Mutating a minibinder against a bacterial PadR-type regulator

The target is a bacterial transcription regulator PadR N-terminal domain-containing protein.

Target sequence: MTQRHGFIGEFEQMVLLAVLQLGTAAYGPDISDELEQKANRRVSRGALYSSLDRLKHKGFLRWEIEGATSERGGHPKRRFEVTPAGLKALRAAHQALANLTAGLEEVLG

Starting binder sequence: MSEEELIKAVAKIVEEIEKLAGLPVGETEWPVPGLLGLYIEYKIEGKEELVEKIEKFISDPEILELIKEKAPEIYKDVEKLKAQ

All structures and binding changes here are computational predictions, not bench measurements.

Mutant 1. The verdict on p.Gly34Thr is reduced predicted binding relative to the starting design, which remains the baseline. Gly34, in binder helix 2, only grazes target Gly46 and Ser50. Threonine rests against Gly46, but binder Glu18 loses its hydrogen bond to that residue's backbone, and binder Thr28 loses its hold on target Ser44 and Gly46. A branched side chain may be too bulky this close to the target helix.

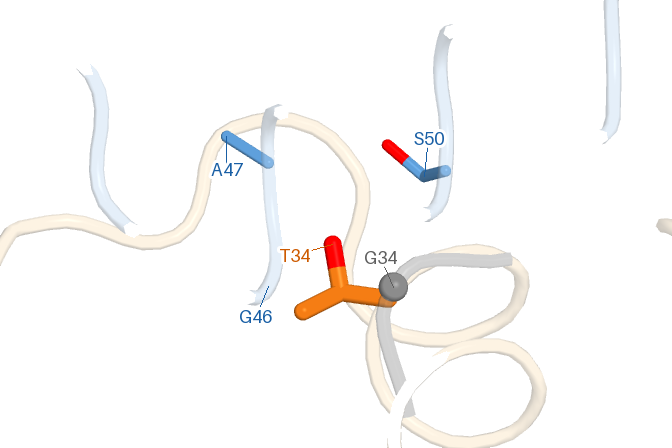
The p.Gly34Thr site with target Gly46, Ala47 and Ser50, showing the old side chain in gray, the new in orange and target residues in blue. Dashes in these pictures mark polar contacts in a single prediction; the text goes by what most predictions agree on, which may be fewer bonds.

Mutant 2. Computed for p.Leu38Ala with p.Glu41Ser: essentially unaltered binding to the target. In binder helix 2, Ala38 keeps leucine's contact with target Tyr49 but no longer reaches Arg45 or Gly46. Ser41 also stays against Tyr49 and replaces the salt bridge to target Arg78 with a hydrogen bond. New contacts elsewhere, including a hydrogen bond from the binder's Gly37 backbone to Arg78, may compensate. Neither mutation is kept.

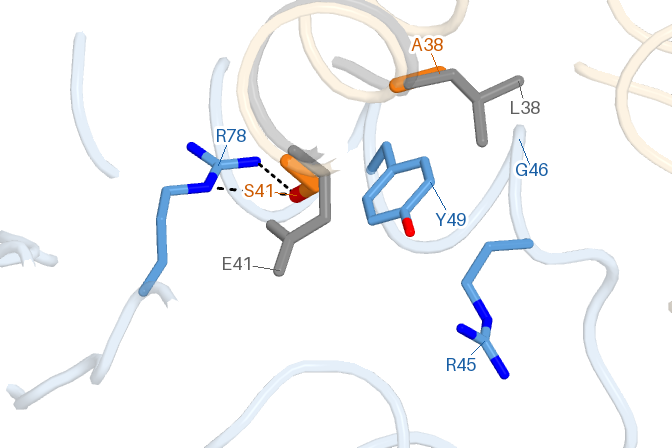
The p.Leu38Ala and p.Glu41Ser sites with target Arg45, Gly46, Tyr49 and Arg78.

Mutant 3. Swapped into the baseline, p.Glu41Ser and p.Ile44His severely impair predicted binding and are dropped. In binder helix 2, Glu41 pairs with target Arg78, while Ile44 lies against target Trp63, Ile65, Pro76, Lys77 and Arg78. The mutant cannot be placed reliably on the target. Since Ser41 is tolerated in mutant 2, suspicion falls on putting polar histidine against a largely hydrophobic patch, though that change is not isolated.

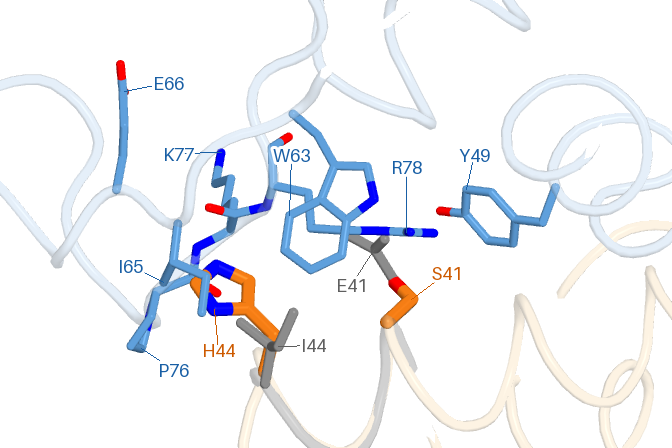
The p.Glu41Ser and p.Ile44His sites, overlaid on the baseline pose, with target residues including Tyr49, Trp63, Ile65 and Arg78.

Mutant 4. With p.Glu41Asp and p.Glu45His, the modelled affinity is far lower than that of the baseline, which stands. Before the change, binder Glu41 touches target Tyr49 and pairs with Arg78, and the backbone of Glu45, further along helix 2, hydrogen-bonds to target His75. No trustworthy arrangement emerges afterward. Shortening one acid and removing another may weaken attraction to this basic region, but the two effects cannot be separated.

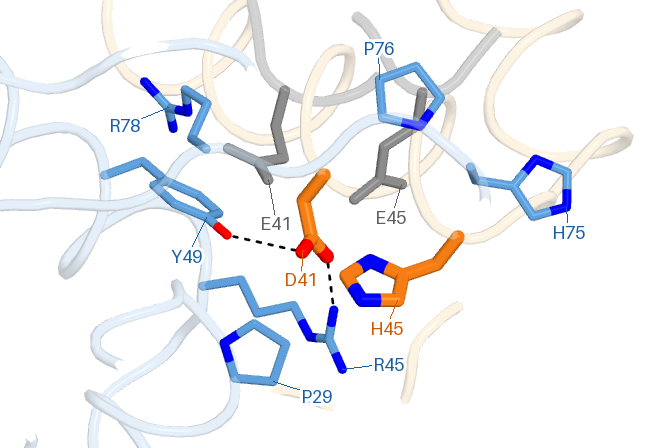
The p.Glu41Asp and p.Glu45His sites with target residues including Tyr49, His75, Pro76 and Arg78.

Mutant 5. The verdict on p.Gly37Gln is reduced predicted binding, so glycine stays. Gly37 in binder helix 2 skims target Tyr49, Asp53 and Arg78. Glutamine presses against Tyr49 and Asp53 and hydrogen-bonds to Asp53 and Arg78. However, binder Thr28, Pro33 and Leu38 lose contacts with target Ser44, Ser50 and Gly46, respectively. The longer side chain may gain its own contacts by unseating its neighbors.

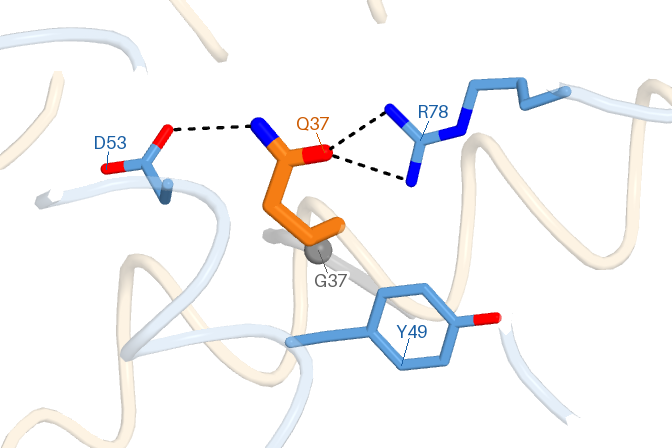
The p.Gly37Gln site with target Tyr49, Asp53 and Arg78.

Mutant 6. Computed for p.Val14Tyr with p.Glu41Asp: about the same binding, so neither is kept. Tyr14 in binder helix 1 meets target Gly46, which valine hardly reaches. Asp41 retains the salt bridge to target Arg78 and adds a hydrogen bond to Tyr49, suggesting that a shorter acid can serve. Binder Val25 gains backbone hydrogen bonds to target Arg45 and Gly46, perhaps offset by contacts lost at binder Glu18, Leu23 and Thr28.

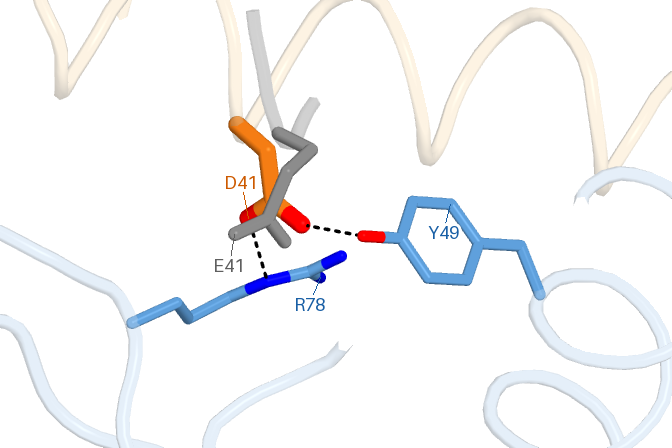
The p.Glu41Asp site with target Tyr49 and Arg78.

Mutant 7. Introduced together, p.Gly37Ala and p.Ile44Gln sharply impair predicted binding, and the baseline holds. The complex is too uncertain for its contacts to be read. Alanine adds bulk where binder helix 2 passes target Tyr49 and Asp53, while glutamine puts a polar amide where isoleucine meets target Trp63 and Ile65. Crowding, lost hydrophobic contact or both could be responsible.

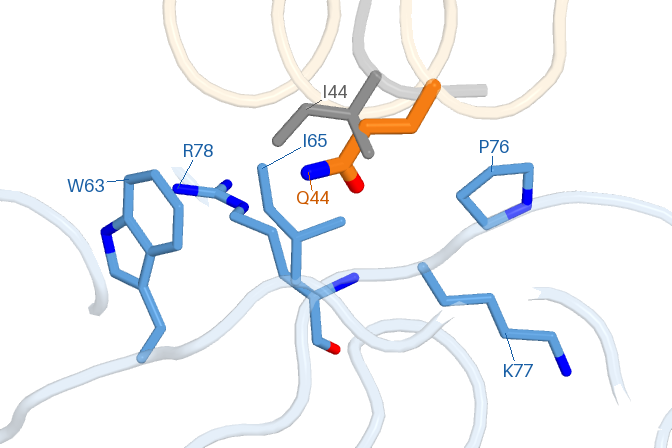
The p.Ile44Gln site, overlaid on the baseline pose, with target Trp63, Ile65, Pro76, Lys77 and Arg78.

Mutant 8. The p.Gly34Ser mutant's predicted affinity is higher than the baseline's, and it becomes the new baseline. Where glycine makes only glancing contact, serine sits against target Gly46 and hydrogen-bonds to the backbone of target Ala47. Binder Thr28 and Pro33 give up some contacts, but Glu18 keeps its bond. Comparison with threonine suggests that this spot has room for a hydroxyl but little for an additional methyl group.

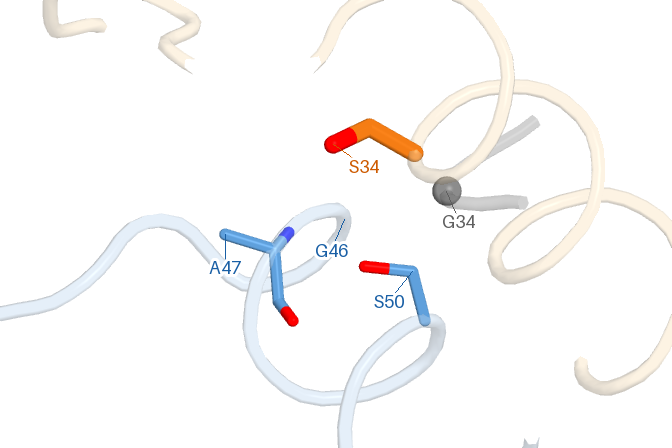
The p.Gly34Ser site with target Gly46, Ala47 and Ser50.

Mutant 9. The verdict on p.Val25Ser with p.Ile44Val is improved predicted binding, and both are carried forward. Binder loop position 25 has no lasting target contact before or after. Ile44 touches target Trp63, Ile65 and Arg78, whereas Val44 exchanges Trp63 for Lys77. A smaller side chain that is still hydrophobic may settle more easily against the target's strands, but serine could equally contribute through the loop.

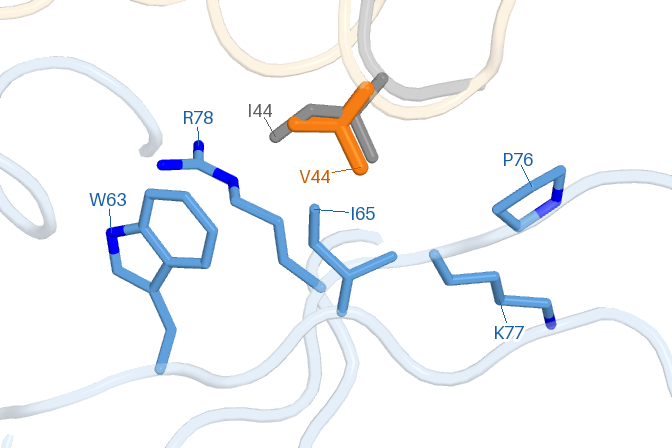
The p.Ile44Val site with target Trp63, Ile65, Pro76, Lys77 and Arg78.

Mutant 10. Computed for p.Glu3Lys: much weaker binding to the target, so Glu3 stays. Neither side chain at this position in binder helix 1 engages the target. The hydrogen bond from binder Ser34 moves from the backbone of target Ala47 to that of Gly46, which hardly explains so large a drop. The charge reversal may be unfavorable toward an arginine-rich site.

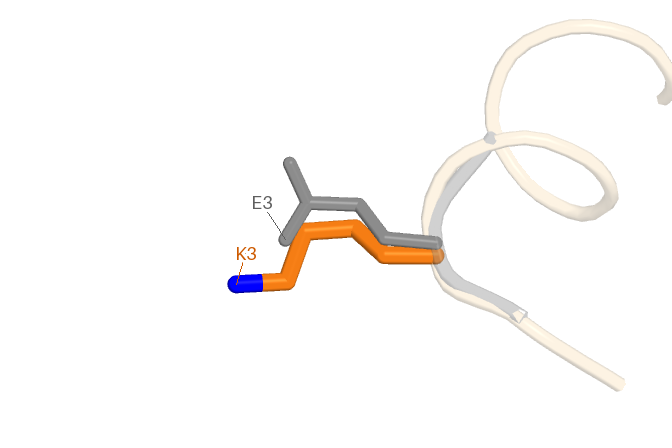
The p.Glu3Lys site, with the baseline binder overlaid on the new pose and no target residue near enough to draw.

Mutant 11. Swapped into the baseline, p.Ile74Leu boosts predicted binding and is kept. In binder helix 5, isoleucine touches target Ser50 and Asp53, while leucine touches only Asp53. Binder Ile40 also comes to rest on Asp53, and binder Asp77 loses its salt bridge to target Lys56. Moving the side chain's branch point outward may let helices 2 and 5 sit better against the target helix.

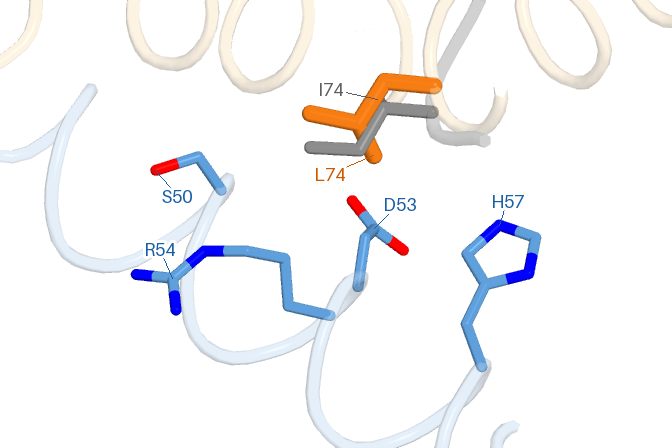
The p.Ile74Leu site with target Ser50, Asp53, Arg54 and His57.

Mutant 12. The p.Glu48Lys mutant's expected affinity is lower than the baseline's, and it is set aside. Position 48, in binder helix 3, has no persistent target contact with either side chain, but binder Ile40 slips off target Asp53. As with p.Glu3Lys, replacing an acid with a base may cost long-range attraction, although the contacts do not establish this.

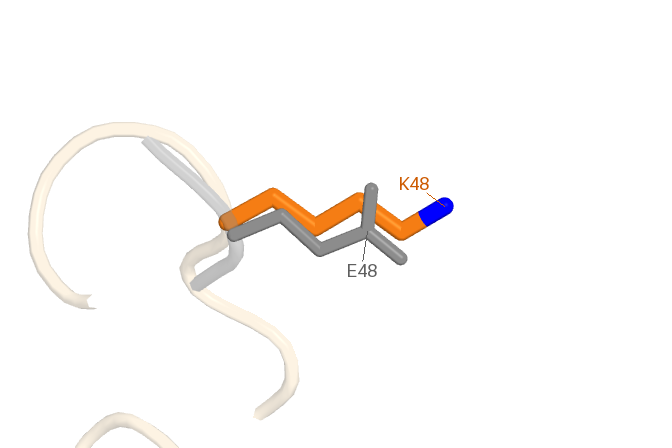
The p.Glu48Lys site, with no target residue near enough to draw.

Mutant 13. The verdict on p.Pro33Asp with p.Glu55Asp is reduced predicted binding, leaving the baseline in place. Pro33, early in binder helix 2, just brushes target Ser50, whereas aspartate forms a salt bridge with target Arg54. Binder position 55, in helix 3, makes no stable target contact either way. The new charge pair looks favorable, so the contacts leave the decline unexplained.

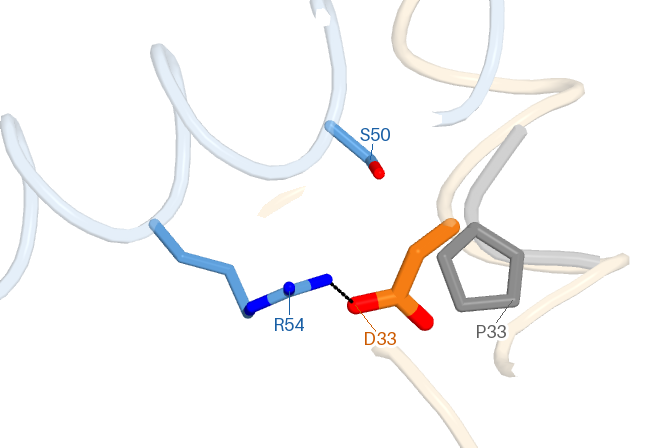
The p.Pro33Asp site with target Ser50 and Arg54.

Mutant 14. Computed for p.Glu3Lys with p.Pro33Asp: weaker binding, and neither is adopted. Binder Asp33 pairs with target Arg54 and leans on Ser50, while Lys3 stays clear of the target. Among other shifts, binder Ser34 again switches its hydrogen bond from target Ala47 to Gly46, and binder Asp77 loses its bond to target His57. Lys3 is a plausible cause, given its effect alone in mutant 10.

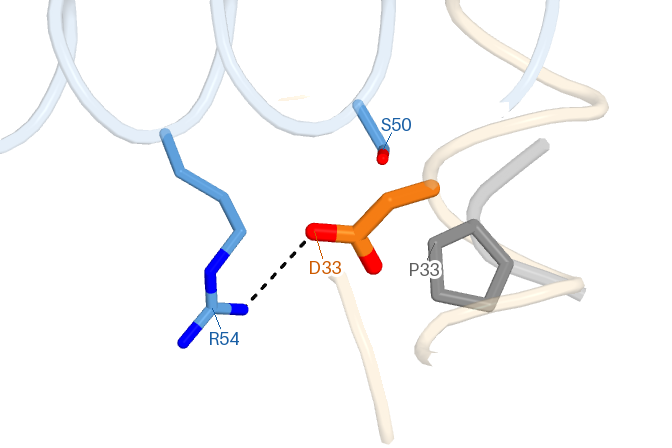
The p.Pro33Asp site in this mutant, with target Ser50 and Arg54.

Mutant 15. Placed in the baseline, p.Trp30Asn and p.Pro33Asp boost predicted binding, and both are carried forward. Asp33 again replaces proline's faint touch on target Ser50 with a salt bridge to Arg54, and binder Leu74 now reaches that arginine too. Neither tryptophan nor asparagine at binder loop position 30 holds a target contact. Asparagine may help the loop accommodate Asp33, but neither mutation is tested alone, so the gain belongs to the pair.

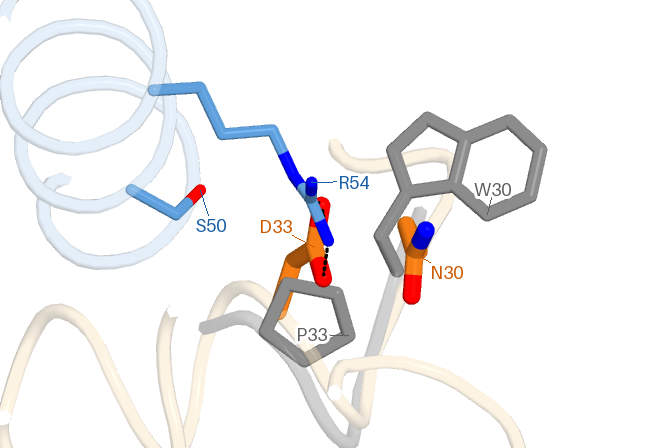
The p.Trp30Asn and p.Pro33Asp sites with target Ser50 and Arg54.

Mutant 16. The p.Glu41Ile mutant's modelled affinity is far below the baseline's, so Glu41 stays. Isoleucine still lies against target Tyr49 and Arg78 but cannot form glutamate's salt bridge to the arginine, and binder Leu38 loses contact with Tyr49. Alongside the serine and aspartate tolerated in mutants 2 and 6, this suggests that Arg78 needs a polar partner here.

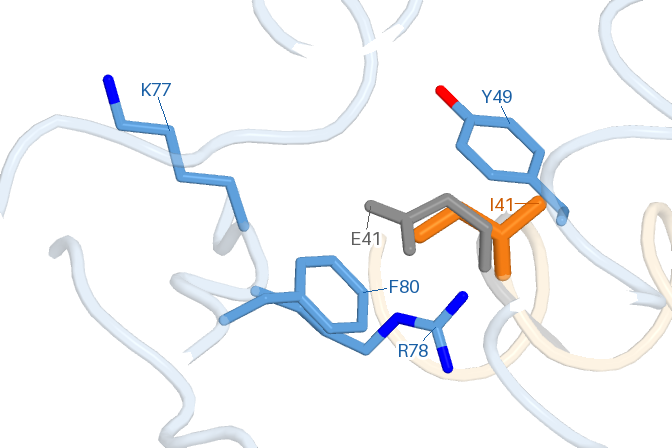
The p.Glu41Ile site with target Tyr49, Lys77, Arg78 and Phe80.

Mutant 17. The verdict on p.Glu27Thr with p.Glu41Leu is reduced predicted binding, and both are dropped. Binder loop residue Glu27 has a salt bridge to target Arg41 and backbone hydrogen bonds to target Arg42 and Ser44, all of which vanish with threonine. Binder Leu41 keeps target Tyr49 but lets go of Arg78, and binder Ser34 and Leu38 also lose contacts. Either missing charge pair could contribute.

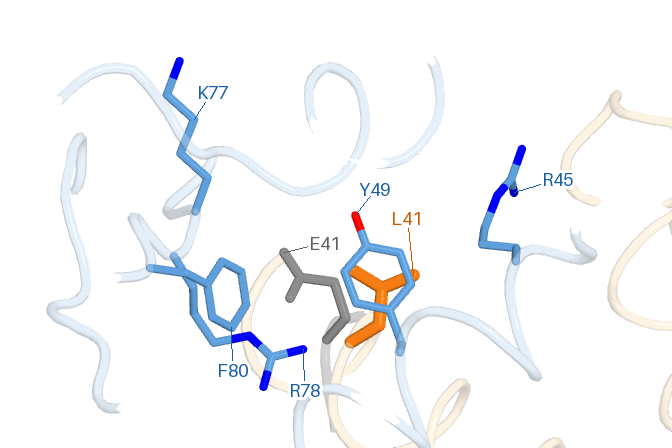
The p.Glu41Leu site with target Arg45, Tyr49, Lys77, Arg78 and Phe80.

Mutant 18. Computed for p.Glu45Leu with p.Glu73Gln: weaker binding, so the baseline stands. In binder helix 2, Leu45 settles on target Pro76 and Lys77, which glutamate only skims. In helix 5, Gln73 stays against target His57 and adds a hydrogen bond, but binder Asp77 loses its own bond to that histidine, and binder Leu38 leaves target Arg45. These losses, or the removal of two negative charges, may outweigh the gains.

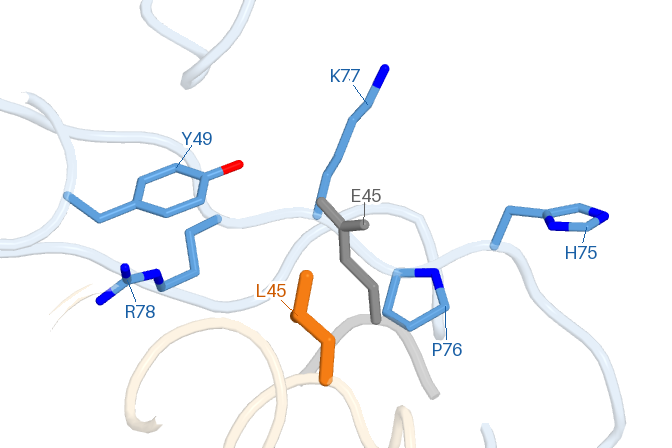
The p.Glu45Leu site with target Tyr49, His75, Pro76, Lys77 and Arg78.

The best design overall is mutant 15, which carries p.Val25Ser, p.Trp30Asn, p.Pro33Asp, p.Gly34Ser, p.Ile44Val and p.Ile74Leu. It is predicted to bind far better than the starting design, with a confidently modelled interface.

Final binder sequence: MSEEELIKAVAKIVEEIEKLAGLPSGETENPVDSLLGLYIEYKVEGKEELVEKIEKFISDPEILELIKEKAPELYKDVEKLKAQ

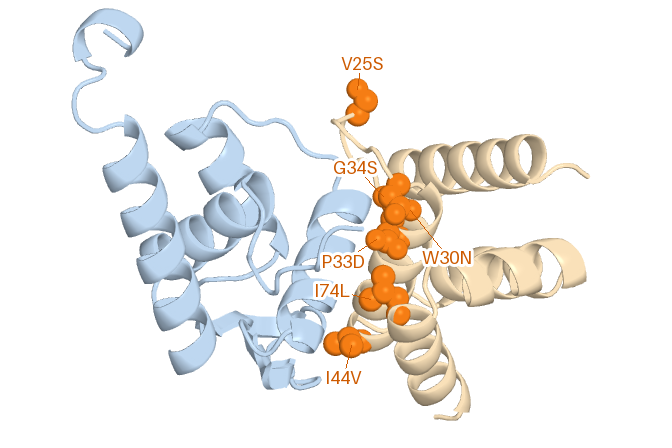
The whole final complex, with the target in pale blue, the binder in pale orange and side chains that differ from the start as orange spheres.

Against this target, the predictions favor a binder that offers acids to the arginines and fits helix 2 closely to the surface. Binder Glu41 pairs with target Arg78, Glu27 with target Arg41, and Asp33 with target Arg54, although Asp33 brings a predicted gain only alongside Asn30. Small residues suit the closest approach: serine at binder position 34, bonding to the target's Ala47 backbone, and glycine at 37.

Aliphatic side chains supply much of the packing. Binder Leu23 and Leu38 cover target Arg45, with Leu38 extending to Tyr49; binder Val44 meets target Ile65; and binder Ile40 and Leu74 rest on target Asp53. At the edges, binder Glu18 bonds to the target's Gly46 backbone, and binder Glu73 and Asp77 engage target His57.

The predictions disfavor a hydrophobic residue at binder position 41, threonine at 34, glutamine at 37, and lysine in place of Glu3 or Glu48, even though these two lie outside the interface. On the less direct evidence of paired mutations, they also favor keeping position 44 nonpolar and position 45 acidic.